Biochemist: The target is the conjugal transfer protein TrbM from Enterobacterales: MNNKFLTALLMSILAFSSTYAVADDSDPSVINQSVDANDPCTVFLCMAGKVRGETPSECSGPNKTFFKIVKKKKGKFKPSQTFDARKAFLGNCPSADPKEVSKILSKFGKVR

The starting nanobody, numbered sequentially along its chain, is: EVQLVESGGGLVQAGGSLRLSCVASGINANLNMVAWYRQPPGNERDWVATISNSWTLYADSVKGRFTVSRDNAKNTLYLQMNSLEPEDTATYYCWDWKRYIWGQGTLVTVSS

The two are predicted to dock like this:
């Protein structure tokens, strides 16, 4: 698999105006379906791994999505509001296990 | 129109083993990232294991005893369950990450 072709396909500077790496994916074998990096269930599963020290490359985008959820007021980081926003985001996943969500938020909910 | 069908559940003595299957059928029924969940009687649905193209992840309660695998040619996800305990009694479901669909479940009963 030549990274050159995958990079070119992923250079599709699509539509999201946000910095998330959500790209069209035609590679059948790669969790480039993880171009669902903004998908709450993808983020949930990847962050469940991060709690356990597992950071596979396919989770790089989804993990980044989680940590990009930050609340600030007048430029000051707001840990409690960040926790609540991250909780709400994971709550959009109908399959998110509440016990696992609690582990994720306990470790990473207030971390910049 | 993809359907997930779990099978392989049954009654087993503590210390025993079972292998569960989850078969995806329908047009474009490829399984990319899939998870096993379980629902103990009277309880919420708990995450058990995740498999993608490049990694696997297990809940702490099953790590070392359960192994998830798949056969892409058959669109089939497997859960090998060893050293079963009464606490593993549950209806086991597969979950398709992309399509947000559940299978119908297969009941596993582990007797002491």
């Amino acid at each position: 698999m030549n990274n050159k072709f995958l990079t070119a396909l992923l250079m599709s500077i699509l539509a999201f105006s946000s910095t998330y790496a959500v790209a069209d994916d035609s590679d059948p074998s790669v969790i480039n379906q993880s171009v669902d990096a903004n998908d709450p269930c993808t983020v949930f599963l990847c962050m469940a791994g991060k709690v356990r020290g597992e950071t596979p490359s396919e989770c790089s985008g989804p993990n980044k999505t989680f940590f990009k959820i930050v609340k600030k007021k007048k430029g000051k980081f707001k840990p409690s509001q960040t926790f609540d926003a991250r909780k709400a985001f994971l709550g959009n996943c109908p399959s998110a296990d509440p016990k696992e969500v609690s582990k994720i938020l306990s470790k990473f909910g207030k971390v910049r | 129109e993809v359907q997930l069908v779990e099978s392989g559940g049954g009654l087993v003595q503590a210390g025993g083993s079972l292998r569960l299957s989850c078969v995806a059928s329908g047009i474009n029924a490829n399984l990319n990232m899939v998870a096993w969940y379980r629902q103990p009687p009277g309880n919420e649905r708990d995450w058990v294991a995740t498999i993608s193209n490049s990694w696997t992840l297990y809940a702490d309660s099953v790590k070392g005893r359960f192994t998830v695998s798949r056969d892409n040619a058959k669109n089939t996800l497997y859960l090998q369950m060893n050293s079963l305990e009464p606490e593993d009694t549950a209806t086991y479901y597969c979950w398709d990450w992309k399509r947000y669909i559940w299978g119908q479940g297969t009941l596993v009963t582990v007797s002491s």

Structural biologist: Every structure and binding outcome here is computed rather than measured.

Biochemist: The binder's Asn53, in CDR2, makes no lasting target contact. If we introduce N53W, should we expect an improvement?

Structural biologist: No, expect no meaningful change. Trp53 reaches the target's Ile31 and the pose shifts, but without clear benefit. The starting design remains the parent.

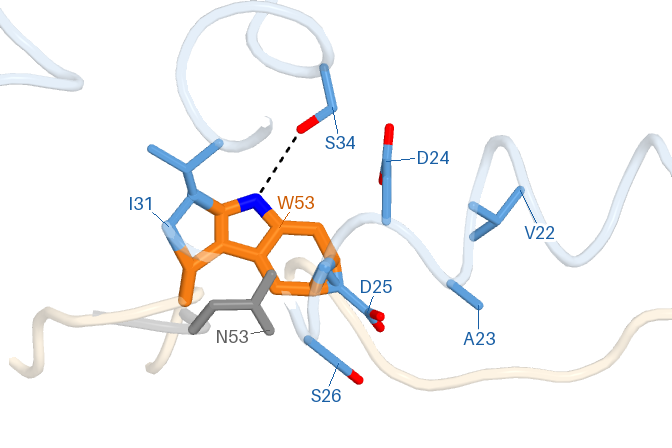
N53W near target Ser26, Ile31 and Ser34, with the old side chain gray, the new one orange and target residues blue. The close-ups each come from a single predicted structure, whose polar contacts are dashed; the description keeps to bonds found in a majority of the models.

Biochemist: The binder's Tyr58, in CDR2, grazes target Arg52. Its Tyr100, in CDR3, hydrogen-bonds to target Asp39 and rests against Asp39, Cys41 and Pro94. Is Y58L+Y100F predicted to improve on the parent?

Structural biologist: No, it is a large setback, with no reliable placement on the target. Phenylalanine lacks the hydroxyl that bonds to Asp39, though either mutation could be responsible.

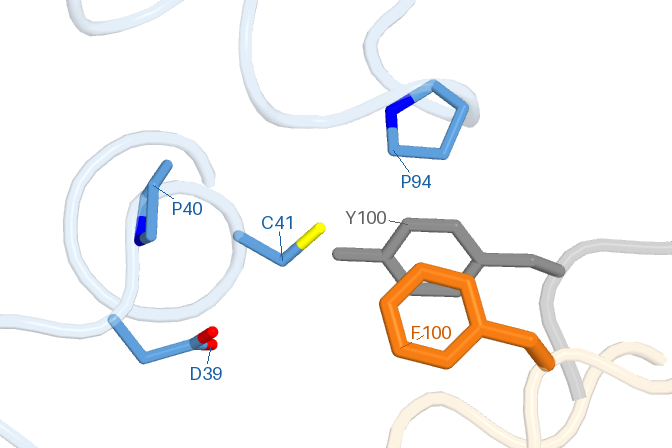
Y100F with target Asp39, Cys41 and Pro94.

Biochemist: At those same positions, does Y58G+Y100T show enhanced predicted affinity?

Structural biologist: No, greatly diminished, and the pose is uncertain. Threonine has a hydroxyl but probably lacks tyrosine's reach, while glycine may loosen CDR2.

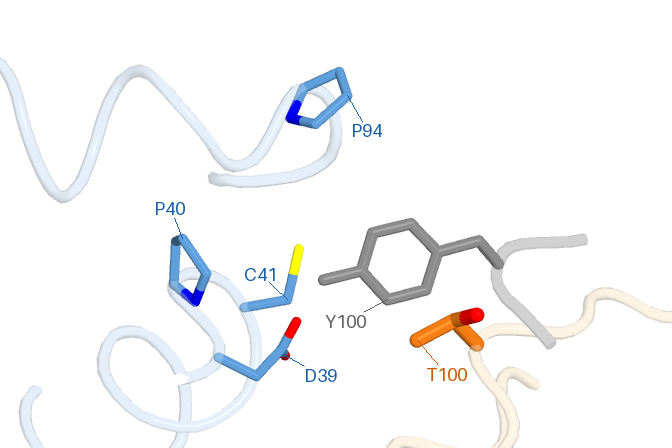
Y100T with target Asp39, Cys41 and Pro94.

Biochemist: So if I introduce Y58R alone, replacing the tyrosine that brushes target Arg52, does predicted binding go down?

Structural biologist: Yes, it drops. The pose shifts, and Arg58 still only brushes Arg52. Charge repulsion is possible, as is losing a ring that supports the binder's own shape.

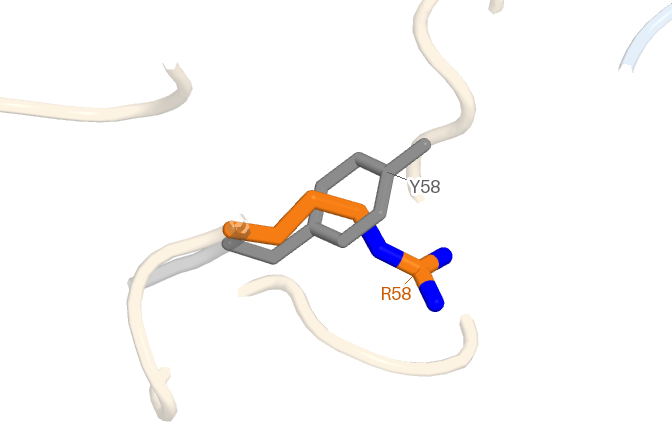
Y58R, with no target residue close enough to draw.

Biochemist: N53D+W55F changes the binder's free Asn53 and its CDR2 Trp55, which lies against target Cys46, Pro56, Glu58 and Cys59 and hydrogen-bonds to Glu58. Would predicted binding be weaker or stronger?

Structural biologist: Much weaker, most likely, with no dependable pose. Phenylalanine lacks tryptophan's breadth and ring NH, and Asp53 adds negative charge near an acidic patch. Both may hurt.

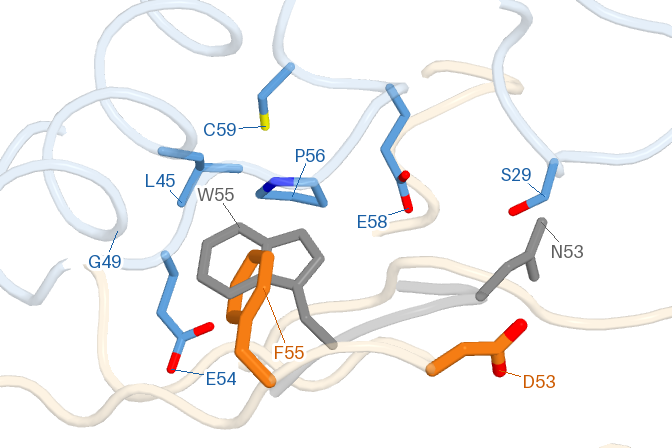
N53D+W55F with target Ser29, Pro56, Glu58 and Cys59.

Biochemist: W55I+Y100L replaces the binder's rings at target Pro56 and Pro94, respectively. Should we expect an improvement?

Structural biologist: No, expect a steep decline, with the binder's placement unresolved. Both side chains stay hydrophobic, but the flat faces and hydrogen-bond donors they give up probably matter.

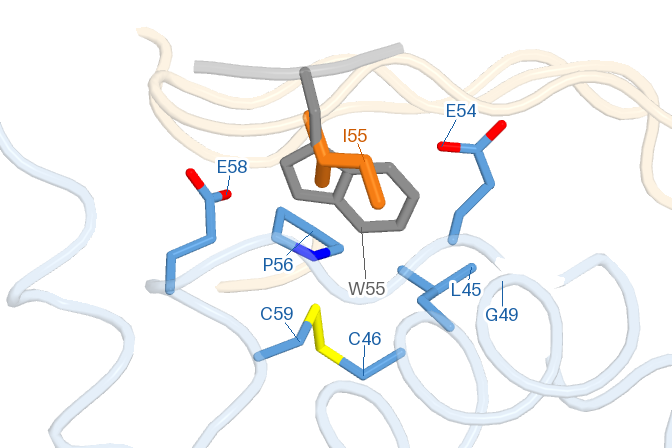
W55I with target Leu45, Pro56, Glu58 and Cys59.

Biochemist: The binder's Ser52, in CDR2, hydrogen-bonds to target Glu58, while neighboring Asn53 is unengaged. Is S52D+N53Y a predicted improvement?

Structural biologist: No, a big step backward, without a trustworthy pose. Aspartate could repel Glu58, although the tyrosine's effect cannot be separated out.

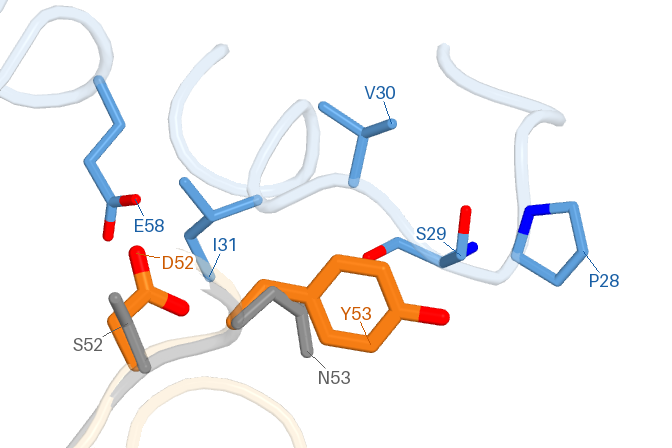
S52D+N53Y with target Ser29, Ile31 and Glu58.

Biochemist: The binder's Asn32, in CDR1, skims target Pro28 and Ile31, and its Asn53 has no regular partner. Does N32D+N53G enhance predicted affinity?

Structural biologist: Yes, and it becomes the parent. Asp32 only grazes the target's Asn32, and Gly53 has no lasting contact, but the pose shifts. The binder's Trp55 gains target Leu45 and a hydrogen bond to Glu54, and its Tyr58 backbone bonds to Arg52, while its Trp97 leaves Thr42. The benefit looks indirect, perhaps from CDR2 resettling, and neither mutation can take sole credit.

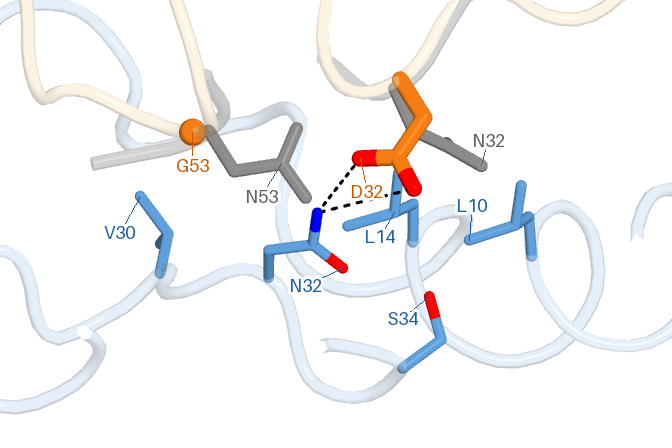
N32D+N53G with target Val30, Asn32 and Ser34.

Biochemist: The binder's Thr50, in CDR2, sits against target Leu45, and its Arg99, in CDR3, has no steady partner. With T50K+R99I, does predicted binding go down?

Structural biologist: Yes, sharply, and no convincing pose emerges. A long, charged lysine probably fits poorly against that hydrophobic helix face, though Ile99 may contribute.

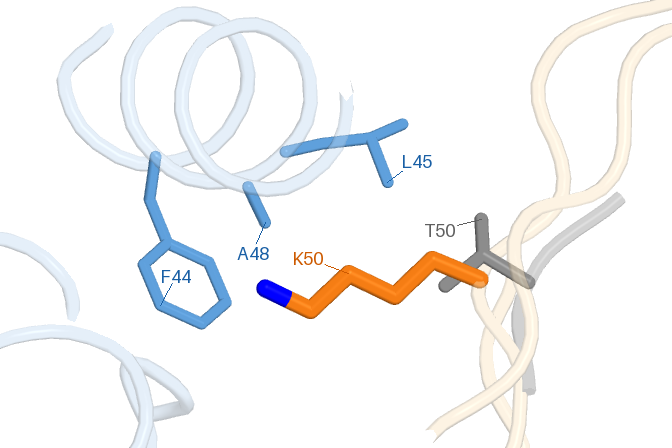
T50K with target Phe44, Leu45 and Ala48.

Biochemist: In the binder's CDR2, Thr56 brushes target Glu54, and Leu57 covers Ala48, Gly49 and Glu54. Would T56I+L57H be predicted to bind weaker or stronger?

Structural biologist: Far weaker, most likely, and its position is uncertain. The flat patch at Ala48 and Gly49 may suit leucine better than polar histidine, but Ile56 could also interfere.

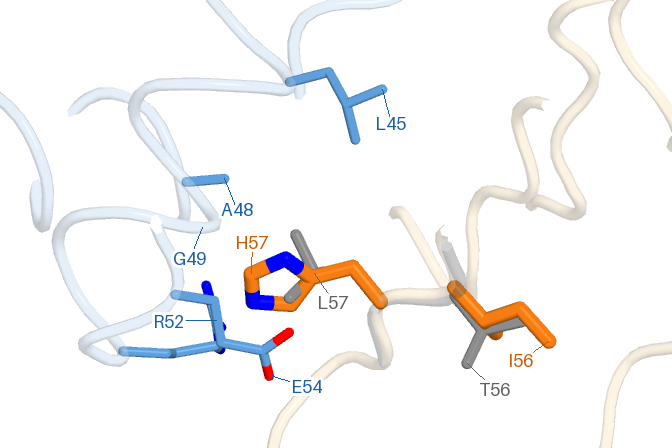
T56I+L57H with target Ala48, Gly49, Arg52 and Glu54.

Biochemist: The binder's Asn28, in CDR1, is unengaged, and its Tyr58 backbone now bonds to target Arg52. If we introduce N28K+Y58R, should we expect an improvement?

Structural biologist: No, expect a large decline. Lys28 finds no partner, and Arg58 loses the bond. As the pose shifts, the binder's Trp47 gains target Phe44 and Leu45, but its Tyr37 loses the bond to Ser95's backbone and its Asp46 the salt bridge to Lys99. That fits the earlier trouble with Arg58, without clearing Lys28.

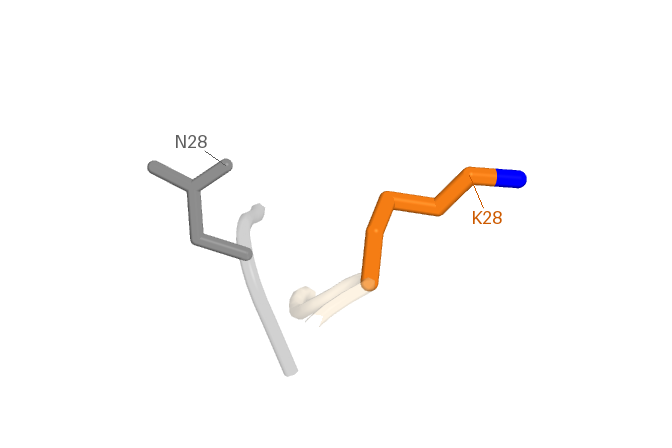
N28K, with no target residue close enough to draw.

Biochemist: The binder's Asp32 grazes target Asn32, while its Trp55 contacts Leu45, Pro56 and Cys59 and bonds to Glu54. Is D32N+W55Y predicted to beat the parent?

Structural biologist: No, it falls far behind. The restored asparagine bonds to target Ile31's backbone and contacts Ile31 and Gln33, and the binder picks up Val35 and Thr42 elsewhere. But Tyr55 keeps only Pro56, suggesting that those gains cannot replace tryptophan's coverage.

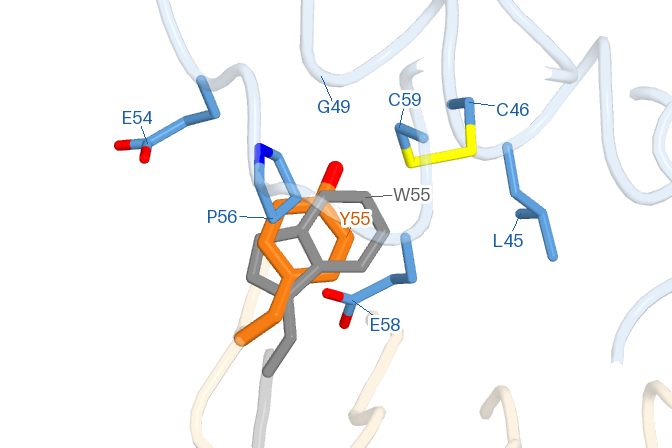
W55Y with target Leu45, Glu54, Pro56 and Cys59.

Biochemist: The binder's Ser54, in CDR2, now lacks a steady contact, and its Lys98, in CDR3, skims target Asn32, Ser34 and Val35. Does S54M+K98W enhance predicted affinity?

Structural biologist: No, it is much diminished. Met54 stays unengaged, and Trp98 merely brushes target Asp39 and Thr42. The pose shifts and the binder's Tyr58 loses its bond to Arg52, so the added bulk may disturb the fit.

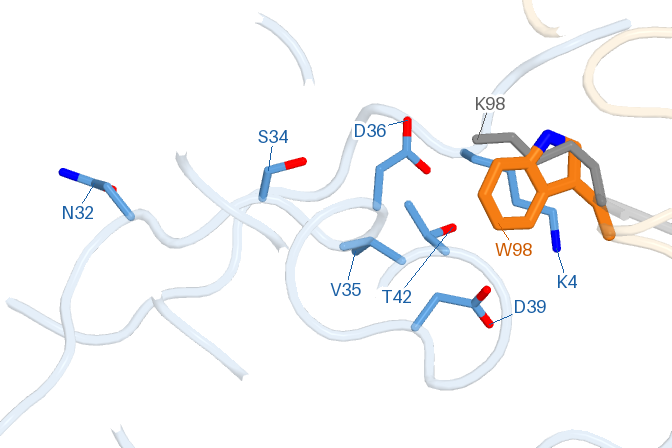
K98W with target Val35, Asp39 and Thr42.

Biochemist: And if I introduce Y58Q, where the binder's backbone bonds to target Arg52, does predicted binding go down?

Structural biologist: Yes, it drops. Gln58 keeps only a glancing contact with Arg52. Since neutral glutamine also does worse, charge repulsion cannot be the whole story here. The tyrosine ring may help position the backbone.

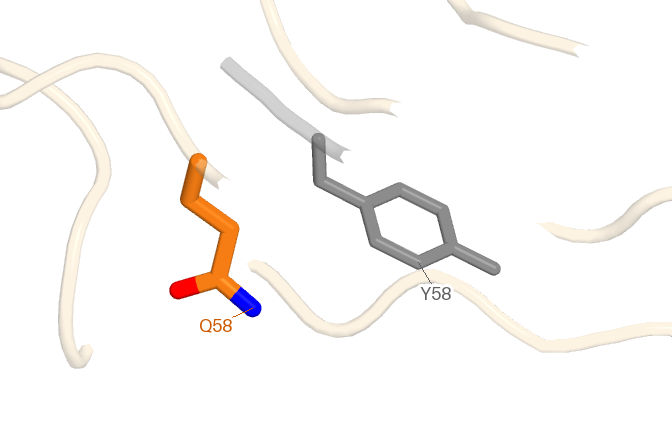
Y58Q, with no target residue close enough to draw.

Biochemist: The binder's Leu31, in CDR1, has no lasting target contact. Would L31D make predicted binding weaker or stronger?

Structural biologist: Much weaker, most likely. Asp31 has no partner either, yet the pose shifts. The binder's Ala35 and Trp47 gain target Leu45, but its Tyr37 loses both bonds to Ser95, and Trp47 stops resting against Asp97. Leucine may support the loop from within, though the contacts do not show that.

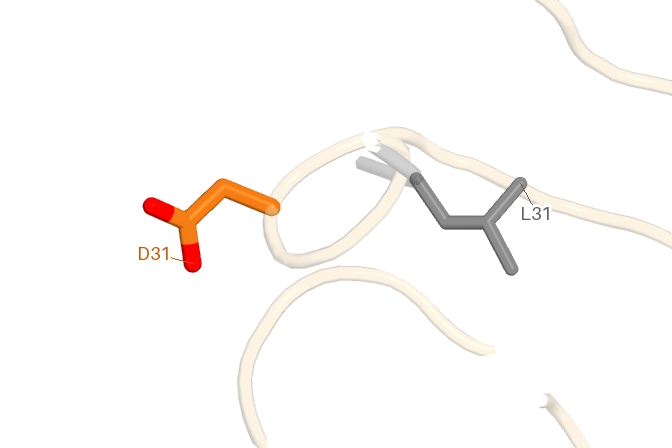
L31D, with no target residue close enough to draw.

Biochemist: S54L+W55F changes the binder's unengaged Ser54 and the tryptophan spanning target Leu45, Pro56 and Cys59. Should we expect an improvement?

Structural biologist: No, expect a severe decline, with no credible pose. Losing the large ring and its bond to Glu54 is a plausible cause, but Leu54 is a suspect too.

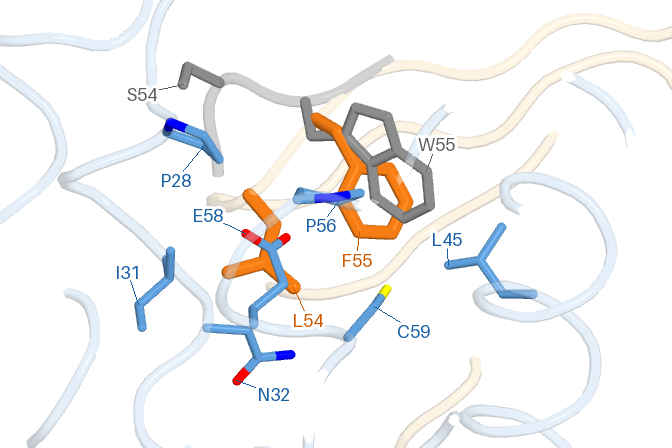
S54L+W55F with target Ile31, Leu45, Pro56 and Cys59.

Biochemist: D32N+Y100R changes the binder's aspartate beside target Asn32 and the tyrosine that bonds to Asp39 and lies against Cys41 and Pro94. Is it a predicted improvement?

Structural biologist: No, a step backward. Arg100 forms a salt bridge with Asp39 but gives up Cys41 and Pro94. The binder's Asn32 has no steady contact, and its Leu57 leaves target Glu54. Charge pairing may not repay the lost ring, though the reversion clouds that reading.

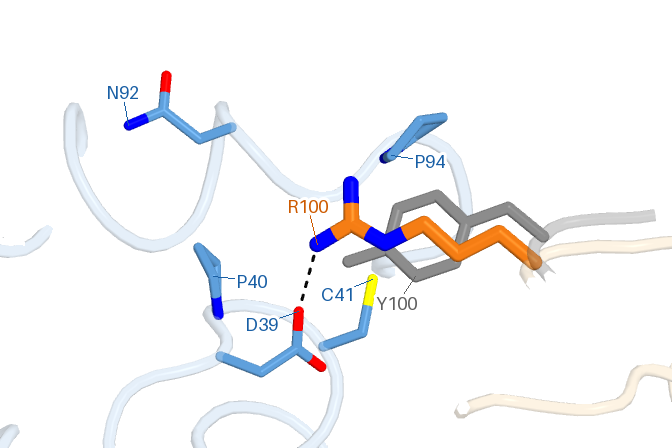
Y100R with target Asp39, Cys41 and Pro94.

Biochemist: The binder's Ser52 now only brushes target Glu58. Does S52N enhance predicted affinity?

Structural biologist: No, it is greatly diminished. Asn52 brushes Glu58 too. The binder's Trp47 gains target Leu45, but its Trp55 loses Leu45 and its Trp97 loses Phe44. A larger polar group may unsettle the neighboring hydrophobic contacts.

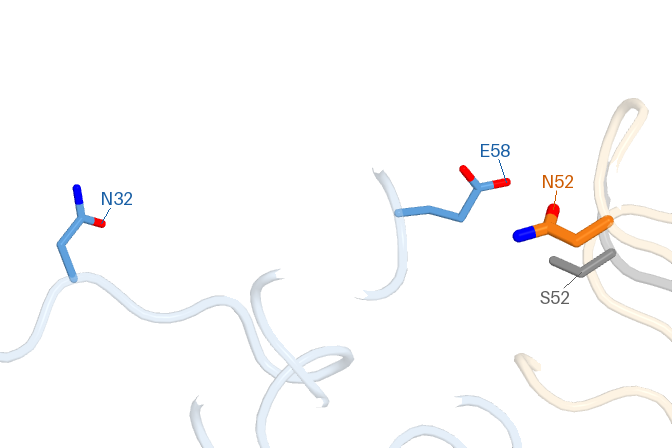
S52N with target Asn32 and Glu58.

Biochemist: If I introduce S52V at that same serine beside target Glu58, does predicted binding go down?

Structural biologist: No, it goes up, and the mutation is kept. The pose shifts and Val52 settles against target Ile31, although the binder's Met33 leaves Leu45. A compact nonpolar side chain probably gains more from Ile31 than serine did from its faint polar contact.

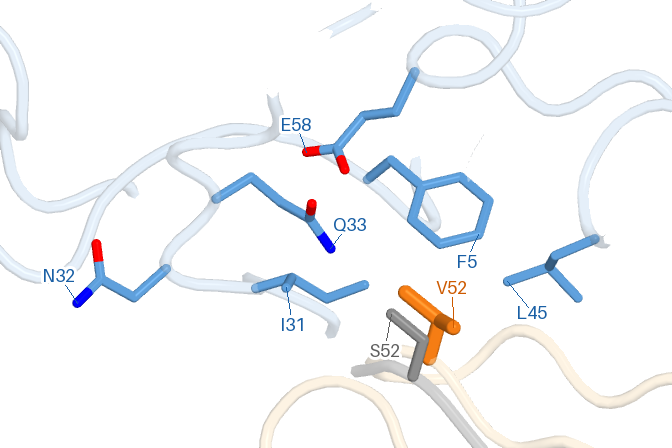
S52V with target Ile31, Leu45 and Glu58.

Biochemist: Which design is best overall?

Structural biologist: N32D+S52V+N53G, predicted to bind far better than the start, with a confidently modelled interface: EVQLVESGGGLVQAGGSLRLSCVASGINANLDMVAWYRQPPGNERDWVATIVGSWTLYADSVKGRFTVSRDNAKNTLYLQMNSLEPEDTATYYCWDWKRYIWGQGTLVTVSS

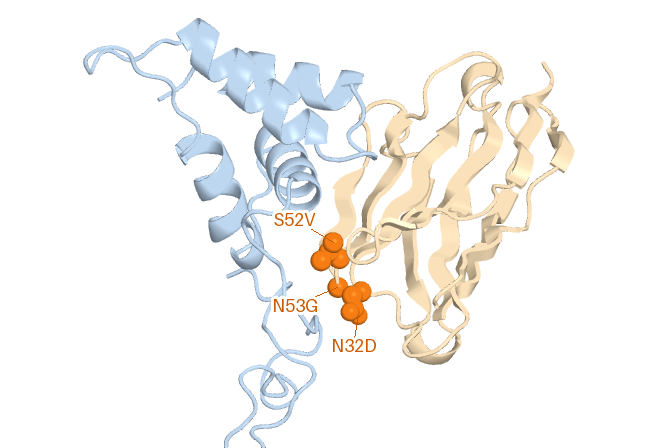
The final complex, with the target pale blue, the binder pale orange and the mutated side chains as orange spheres.

Biochemist: What does this target want from a binder?

Structural biologist: The predictions favor hydrophobic cover for the target's helix from Cys41 to Gly49, supplied by the binder's Thr50, Trp55, Leu57 and Trp97. They favor rings that also donate hydrogen bonds, with Trp55 reaching target Glu54 and Tyr100 reaching Asp39, although those two were only changed alongside other positions. The binder's position 52 does best with a small nonpolar side chain against target Ile31, and Asp32 with Gly53 helps as a pair.

The binder's framework contributes as well, though it is never mutated here. Its Tyr37 and Trp102 join CDR3's Trp95 around target Ser95, and its Trp47 lies against target Arg52, Asp97 and Glu100. Its Asp46 pairs with target Lys99, and its Asp60 with target Arg52 and Lys103.

The predictions argue against trading the binder's aromatic rings for smaller or charged groups, putting asparagine at position 52, or treating Leu31 and Tyr58 as expendable because their side chains make little contact with the target.